Designing a minibinder against orotate phosphoribosyltransferase

The target was orotate phosphoribosyltransferase from Clostridia: MKREEIEKMLKETGVIQEGHFVLTSGRHANIYMQCAKVLQYPEYAAKLAGEIAEKWKDTEIDVVIGPALGGVVLSYAAAEQIGVRSLFSERKNGSMQLRRGFDIKKGEKVLIVEDVVTTGGSVKEVIELMEEKKADIVGISSIIDRSSGNADFKYQFKPLLKVDIKSYKANECELCQKGIPVTRPGSRA

The starting design was an 88-residue minibinder: GEDDDSEFDRDERREEYRIQYQAFMKYFRAHLSKGGGSRERREERREHFRWILEVFQEEMEEFQNEERDEDDRDRDSDRRRRRRSSSS

Folding the sequences together gives this model.
């Protein structure tokens, strides 16, 4: 799929919403994202997972892992496209863990997936978990990278789409200056 | 998602959980209804689905416990203020 086709799919399903949003930090933003809105469609999840698999077609992979909750569907779909097993990690008691009897053998080749990378914090926790297991991390993929280059992983990162989100202090917000009304995500009155 | 929940308040996080739950149910319900594949692959799908349901149940319980704890703190604060008023 071309970049434009991915963007169209994400906009039509409502993953990417343009507007004027106020964050808990008090900052304002022009874009809100929720990848579950596209991943609820198995056909679209399979297409996006297929694009991830294509990016790694020349790399040997034994397992795909993603952090719960956002990475669970994508991890499963990508593992199915590649033909390998799928895992998910969970945060429990403040710590990212493998639960449910999941495990990784030393030297297994692991692809890490996430639906959206913002700071990269959750992916870094999965990286640490995989390193503790002595896995061979082949890289990271996501549907969206909105980190603005600030997600510095020591492994190769191949997102499907980079999105540049504008964020402002409330008193410096261009959207306020233009008089665009504030919208809360998920409130569609 | 837990990767960036610090950007949005608790009401928006609740909506995100609801949306993710609906997405999982739609995805895995469709996946389980498909024929084909080996018996072993079909059983792996059923186990994965069962574990995902457990994850959502646990996360929702933890989320509800956090709401109760916040409500209790607010109620204790109100009770503390009222006790000071009535003692004068």
């Amino acid at each position: 799929m071309k970049r434009e086709e991915i963007e169209k799919m994400l906009k039509e399903t409502g993953v990417i919403q343009e507007g004027h949003f106020v964050l808990t930090s008090g900052r304002h933003a022009n874009i809100y994202m929720q990848c579950a809105k596209v991943l609820q469609y198995p056909e679209y999840a399979a297409k996006l997972a297929g694009e991830i698999a294509e990016k790694w077609k020349d790399t040997e992979i034994d397992v795909v892992i993603g952090p719960a909750l956002g990475g669970v569907v994508l991890s499963y779909a990508a593992a199915e496209q590649i033909g390998v097993r799928s895992l998910f990690s969970e945060r429990k008691n403040g710590s990212m863990q493998l639960r449910r009897g999941f495990d990784i053998k030393k030297g297994e080749k692991v692809l890490i997936v996430e639906d959206v990378v913002t700071t990269g914090g959750s992916v870094k926790e999965v990286i640490e978990l995989m390193e503790e297991k002595k896995a061979d991390i082949v890289g990271i993929s996501s549907i969206i990278d909105r980190s603005s280059g600030n997600a510095d992983f020591k492994y190769q990162f191949k997102p499907l789409l980079k999105v540049d989100i504008k964020s402002y202090k409330a008193n410096e917000c261009e959207l306020c200056q233009k008089g665009i009304p504030v919208t809360r995500p998920g409130s569609r009155a | 998602g837990e990767d960036d929940d610090s950007e949005f308040d608790r009401d928006e996080r609740r909506e995100e959980y609801r949306i993710q739950y609906q997405a999982f149910m739609k995805y895995f319900r469709a996946h389980l209804s498909k024929g084909g594949g080996s018996r072993e692959r079909r059983e792996e799908r059923r186990e994965h689905f069962r574990w995902i349901l457990e994850v959502f149940q646990e996360e929702m319980e933890e989320f509800q416990n956090e709401e109760r704890d916040e409500d209790d703190r607010d109620r204790d604060s109100d009770r503390r203020r009222r006790r000071r008023s009535s003692s004068s």

The binder met the site with a loop and two helices. Its N-terminal loop ran past target Thr24 and Tyr32. Its first helix lay against a largely helical surface that included target Gln40, Pro42, Val73 and Tyr76, while its second crossed target Leu69, Phe88 and Phe102 and the charged pair Glu90 and Arg100.

Every structure and binding outcome here was computed rather than measured. Each round made changes to the best design so far, called the template.

Round 1 applied H31S and H48F, and predicted binding stayed flat. Binder His31, in the first helix, had rested on target Tyr76 and hydrogen-bonded to Glu80, whereas the shorter serine only grazed Tyr76. In the second helix, binder Phe48 kept histidine's contacts with target Tyr76 and Phe88 and added Ser86 and Phe102. A loss may have offset a gain, or neither may have mattered much. The starting design remained the template.

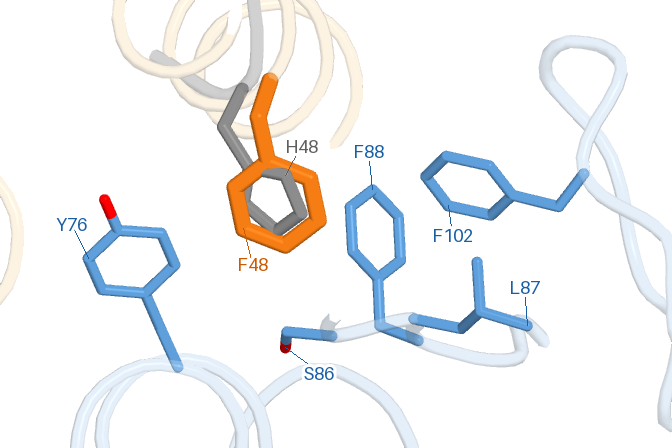
H48F is shown with target Tyr76, Ser86, Phe88 and Phe102, with the old side chain gray, the new one orange and target residues blue. In every panel, a dashed line is a polar contact in that particular model; the discussion ignores those that don't recur across predictions.

In round 2, E16Y and W51L strengthened predicted binding. Binder position 16, in the first helix, traded glancing contacts with target Tyr32 and Gln34 for equally light ones with Leu69 and Gly70. In the second helix, binder Leu51 lay against target Arg100 and Phe102 as tryptophan had, suggesting that a smaller hydrophobic group sufficed. Elsewhere, binder Tyr27 gained contact with target Ala77 and a hydrogen bond to Glu80. Neither change could be credited alone, and both entered the template.

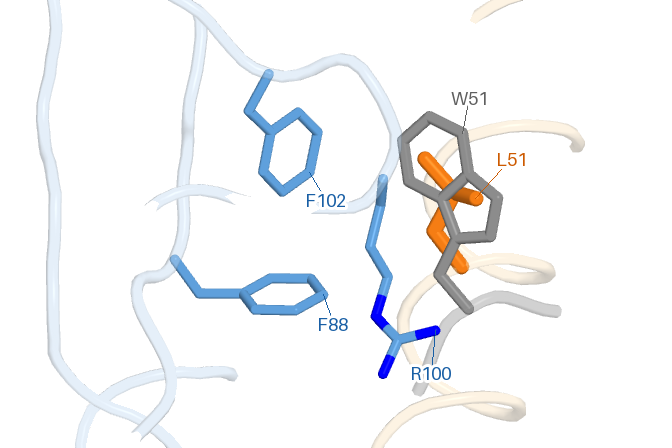
W51L is shown with target Phe88, Arg100 and Phe102.

Once F8Y and E15L were made in round 3, the binder was predicted to grip about as tightly as the template. Binder Tyr8, in the loop, kept a ring against target Tyr32 and added a hydrogen bond to the backbone of target Met33. Binder Leu15, in the first helix, settled against target Gly186, whereas glutamate had only brushed Gln34. The new hydrogen bond may simply have replaced one with water. Neither change was kept.

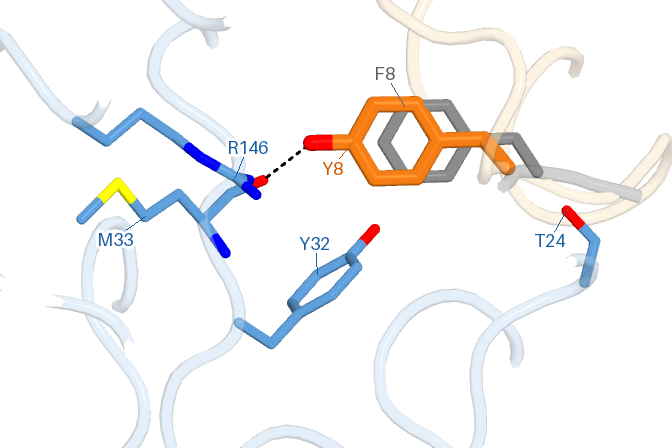
F8Y is shown with target Thr24, Tyr32, Met33 and Arg146.

Carrying F8V and H31M in round 4, the binder was predicted to bind like the template. Binder Val8 lost the aromatic contact with target Tyr32 and scarcely reached Thr24. Binder Met31 still leaned on target Glu80, but the hydrogen bonds to that residue from binder positions 31 and 27 disappeared. These interactions therefore seemed dispensable, though the template stayed as it was.

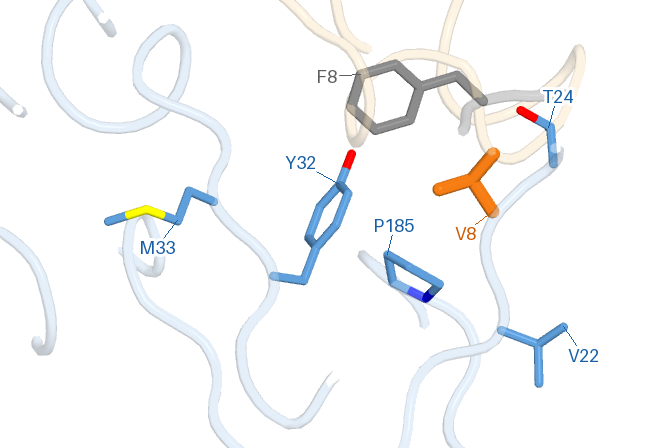
F8V is shown with target Val22, Thr24 and Tyr32.

For E15D and I52A in round 5, the verdict was better predicted binding. Binder position 15 remained peripheral, skimming target Gly186 instead of Gln34. In the second helix, binder Ile52 had touched target Val72 and Phe88. Alanine kept only Phe88, while binder Phe56 picked up Val72. Removing a branched side chain may have let the helix settle more comfortably, although the two changes were not tested separately. Both were carried forward.

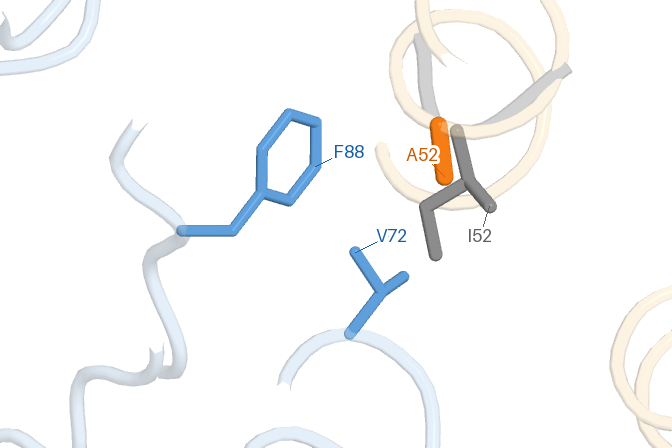
I52A is shown with target Val72 and Phe88.

When round 6 applied A30Y and V55L, computed binding held level. Binder Tyr30, in the first helix, sat on target Pro42 just as alanine had, so its ring found no new partner. Binder Leu55, in the second helix, retained target Phe88 and Glu90 and extended to Ala68 and Leu69. The wider contact brought no evident benefit, and the pair was set aside.

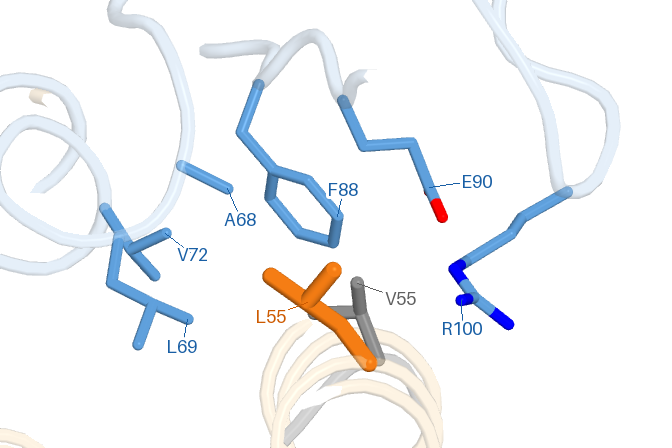
V55L is shown with target Ala68, Leu69, Phe88 and Glu90.

In round 7, G1N and E7S left predicted binding unchanged. At the tip of the binder's loop, Asn1 lost the backbone hydrogen bond that glycine had made to target Asp115. Binder Ser7 gave up a salt bridge with target Arg146 but kept a hydrogen bond to Thr24, which used the binder's backbone and so needed no particular side chain. The lost links apparently contributed little, and the template stood.

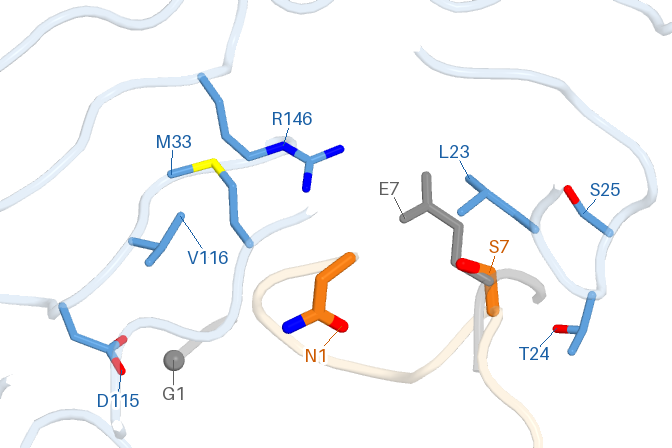
E7S and G1N are shown with target Thr24, Asp115 and Arg146.

Once Y16V and F56G were made in round 8, the modelled grip was looser than the template's. Binder position 16 touched the target only lightly, at Gly70 before and at Tyr32 and Gln34 after. Binder Phe56, however, had covered target Leu69 and Val72 from the second helix, and glycine left only a faint contact with Leu69. Binder Phe24 and Phe28 picked up Val72 without rescuing the result. Glycine removes hydrophobic surface and tends to destabilize helices, making F56G the likelier cause, though Y16V could have contributed. Both were discarded.

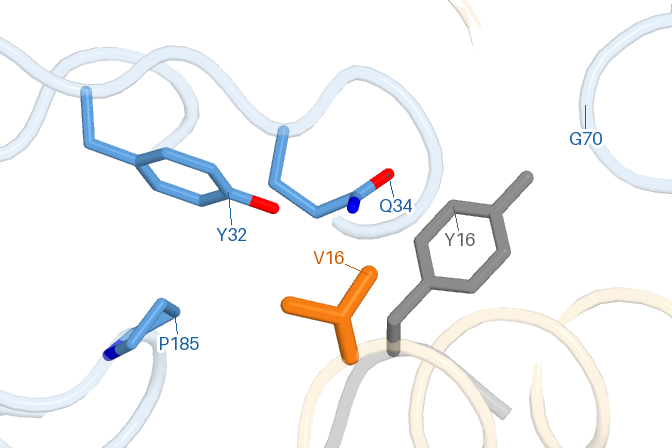
Y16V is shown with target Tyr32, Gln34 and Gly70.

Carrying K34E and E58R in round 9, the binder matched the template in predicted binding. Binder position 34 made no lasting contact with either charge. Binder Glu58, in the second helix, had paired with target Arg100 while lying near the like-charged Glu90. Arginine reversed this, pairing with target Glu90 and hydrogen-bonding to the Arg91 backbone while facing Arg100. With both signs nearby, one repulsion probably replaced another. Neither change was retained.

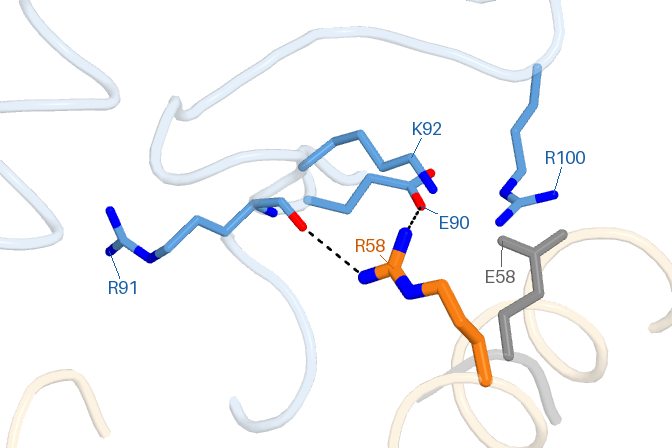
E58R is shown with target Glu90, Arg91 and Arg100.

For I19H and H31L in round 10, the prediction was better binding. In the first helix, binder Ile19 had touched target Ala36 and Lys37, and histidine instead met Gln34 and Lys37, plausible neighbors for a polar ring. Binder Leu31 exchanged a hydrogen bond with target Glu80 for hydrophobic contact with Tyr76. Binder Gln20, Ala23 and Phe24 also gained target Leu69, Ala36 and Val72, respectively, though Gln20 left Ala36. The pair may have seated the helix better, and both joined the template.

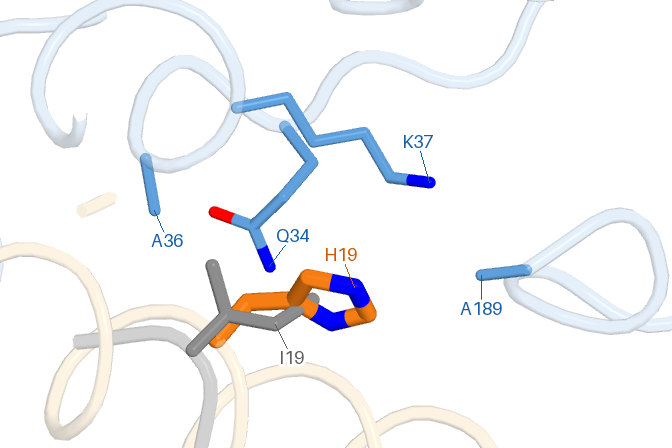
I19H is shown with target Gln34, Ala36 and Lys37.

When round 11 applied F24L and V55L, predicted binding stayed flat. Binder Phe24, in the first helix, had spanned target Val72 and Val73, while the smaller leucine held only Val73. Binder Leu55 again reached target Ala68 and Leu69, but gave up the contact valine now had with Arg100. Packing seemed redistributed rather than improved, and the template was unchanged.

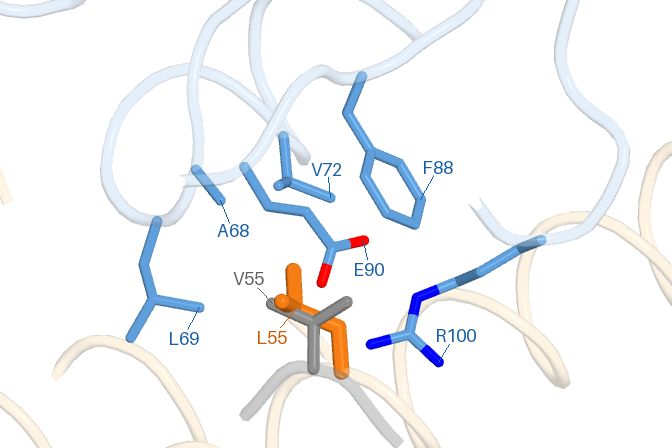
V55L is shown with target Ala68, Leu69 and Arg100.

In round 12, R45I and H48F made no appreciable difference to computed binding. In the second helix, binder Arg45 had formed a salt bridge with target Glu80, whereas isoleucine merely brushed Tyr76. Binder Phe48 added target Val72 and Phe102 to histidine's contacts, but binder Ala52 lost target Phe88 and binder Phe56 lost target Val72. The larger ring may have gained ground at its neighbors' expense. The pair was dropped.

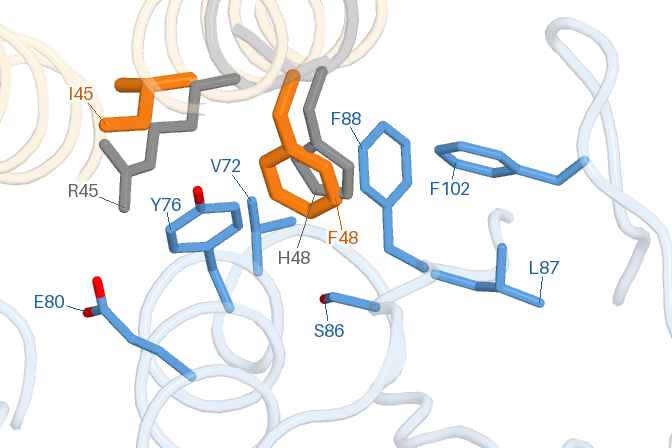
H48F and R45I are shown with target Val72, Tyr76, Glu80, Phe88 and Phe102.

Once Q20L and V55L were made in round 13, the expected grip was about that of the template. Binder Gln20, in the first helix, had hydrogen-bonded to target Gln34 and touched Leu69. Leucine could not make that bond and nestled among target Ala36, Leu69 and Gly70, apparently an even trade. Binder Leu55 repeated its shift from target Arg100 toward Ala68 and Leu69. Neither change was adopted.

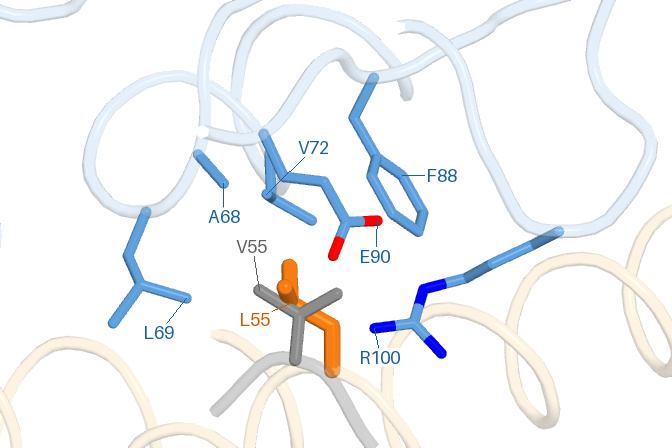
V55L is shown with target Leu69, Val72, Phe88 and Arg100.

Carrying F28H and H48I in round 14, the binder was predicted to bind worse than the template. Both positions met target Tyr76, one from each helix. Binder His28 replaced phenylalanine's packing there with a hydrogen bond. Binder Ile48 kept target Tyr76 and reached Phe102 but lost Ser86 and Phe88. The salt bridge from binder Arg45 to target Glu80 also vanished, as did the contact of binder Tyr27 with target Val73. Poorer packing around Tyr76 was a plausible cause, but the blame could not be divided. Both changes were rejected.

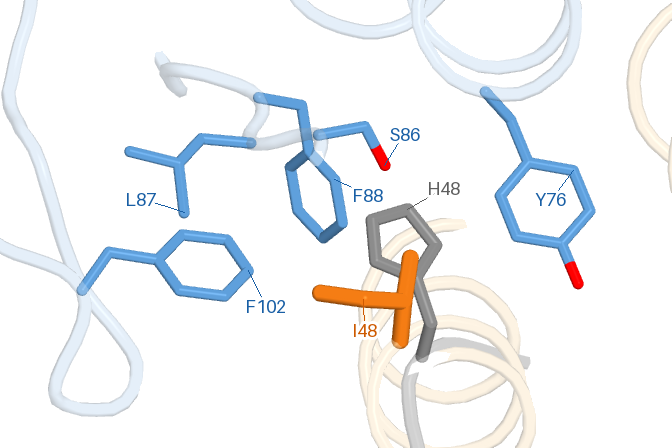
H48I is shown with target Tyr76, Ser86, Phe88 and Phe102.

For Q20L and Q64R in round 15, predicted binding came out about the same. Binder Leu20 again swapped the hydrogen bond with target Gln34 for added contact with Ala36 and Gly70, while binder Ala23 and Phe24 again lost target Ala36 and Val72. Binder position 64, in the second helix, had no stable target contact before or after. This supported the idea of an even trade at position 20, and the template stood.

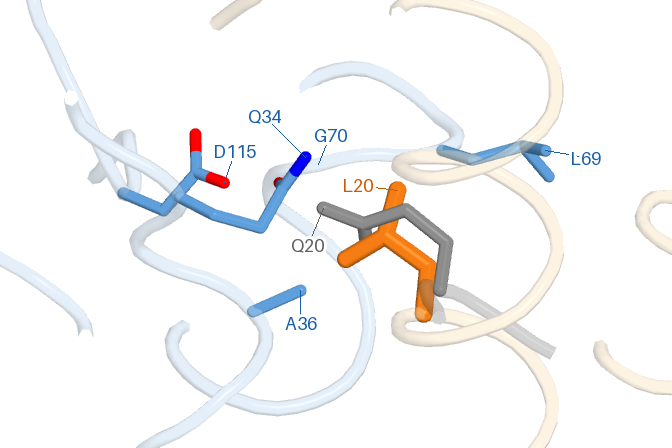
Q20L is shown with target Gln34, Ala36, Leu69 and Gly70.

When round 16 applied D11E and F24V, modelled binding held steady. Binder position 11 had no settled partner in either form. Binder Val24 lost target Val72 and only grazed Val73. Binder Asp3 gained hydrogen bonds to target Thr119 and the Ser122 backbone, but the contacts did not clearly explain why losing the ring cost so little. Neither change was kept.

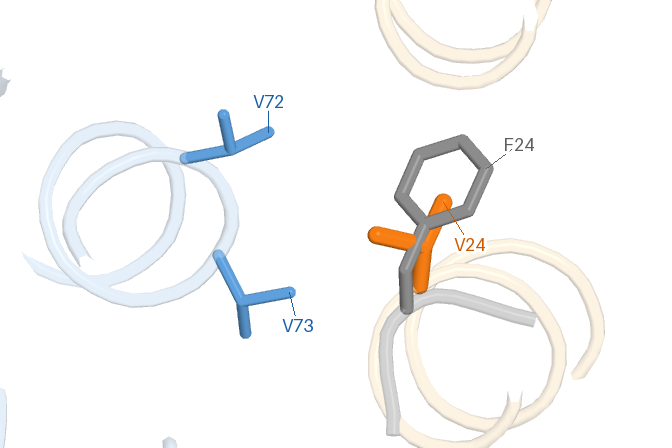
F24V is shown with target Val72 and Val73.

The best design was the template from round 10, which carried E15D, E16Y, I19H, H31L, W51L and I52A. It was predicted to bind far better than the starting design, and its interface was modelled with confidence.

Its sequence was: GEDDDSEFDRDERRDYYRHQYQAFMKYFRALLSKGGGSRERREERREHFRLALEVFQEEMEEFQNEERDEDDRDRDSDRRRRRRSSSS

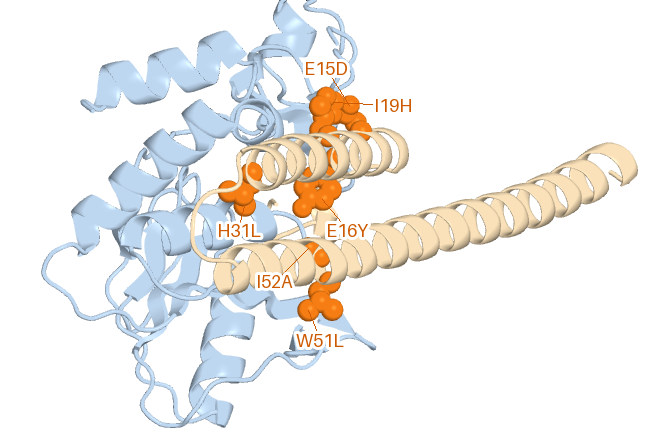
The whole final complex is shown with the target pale blue, the binder pale orange and the side chains that differ from the start as orange spheres.

Taken together, the predictions favored two helices covering the target's hydrophobic surface at Leu69, Val72, Val73, Tyr76, Phe88 and Phe102. On the binder's first helix, that meant aromatic Tyr27 near target Pro42 and Val73, nonpolar Phe28 and Leu31 against target Tyr76, and polar His19 beside target Gln34 and Lys37. On the second, it meant a ring at position 48, a medium hydrophobic side chain at 51, a small one at 52 and a large one at 56. Binder Asp15 and Tyr16 accompanied improvements despite touching the target only lightly. Because changes came in pairs, each of these preferences remained an inference.

The predictions were tolerant at binder positions 1, 7, 8, 20 and 24, and showed no net reward for added bulk at 30 or 55 or for reversing the charge at 58. They favored avoiding glycine at 56 together with valine at 16, and histidine at 28 together with isoleucine at 48, both of which removed a binder phenylalanine from the target's hydrophobic surface.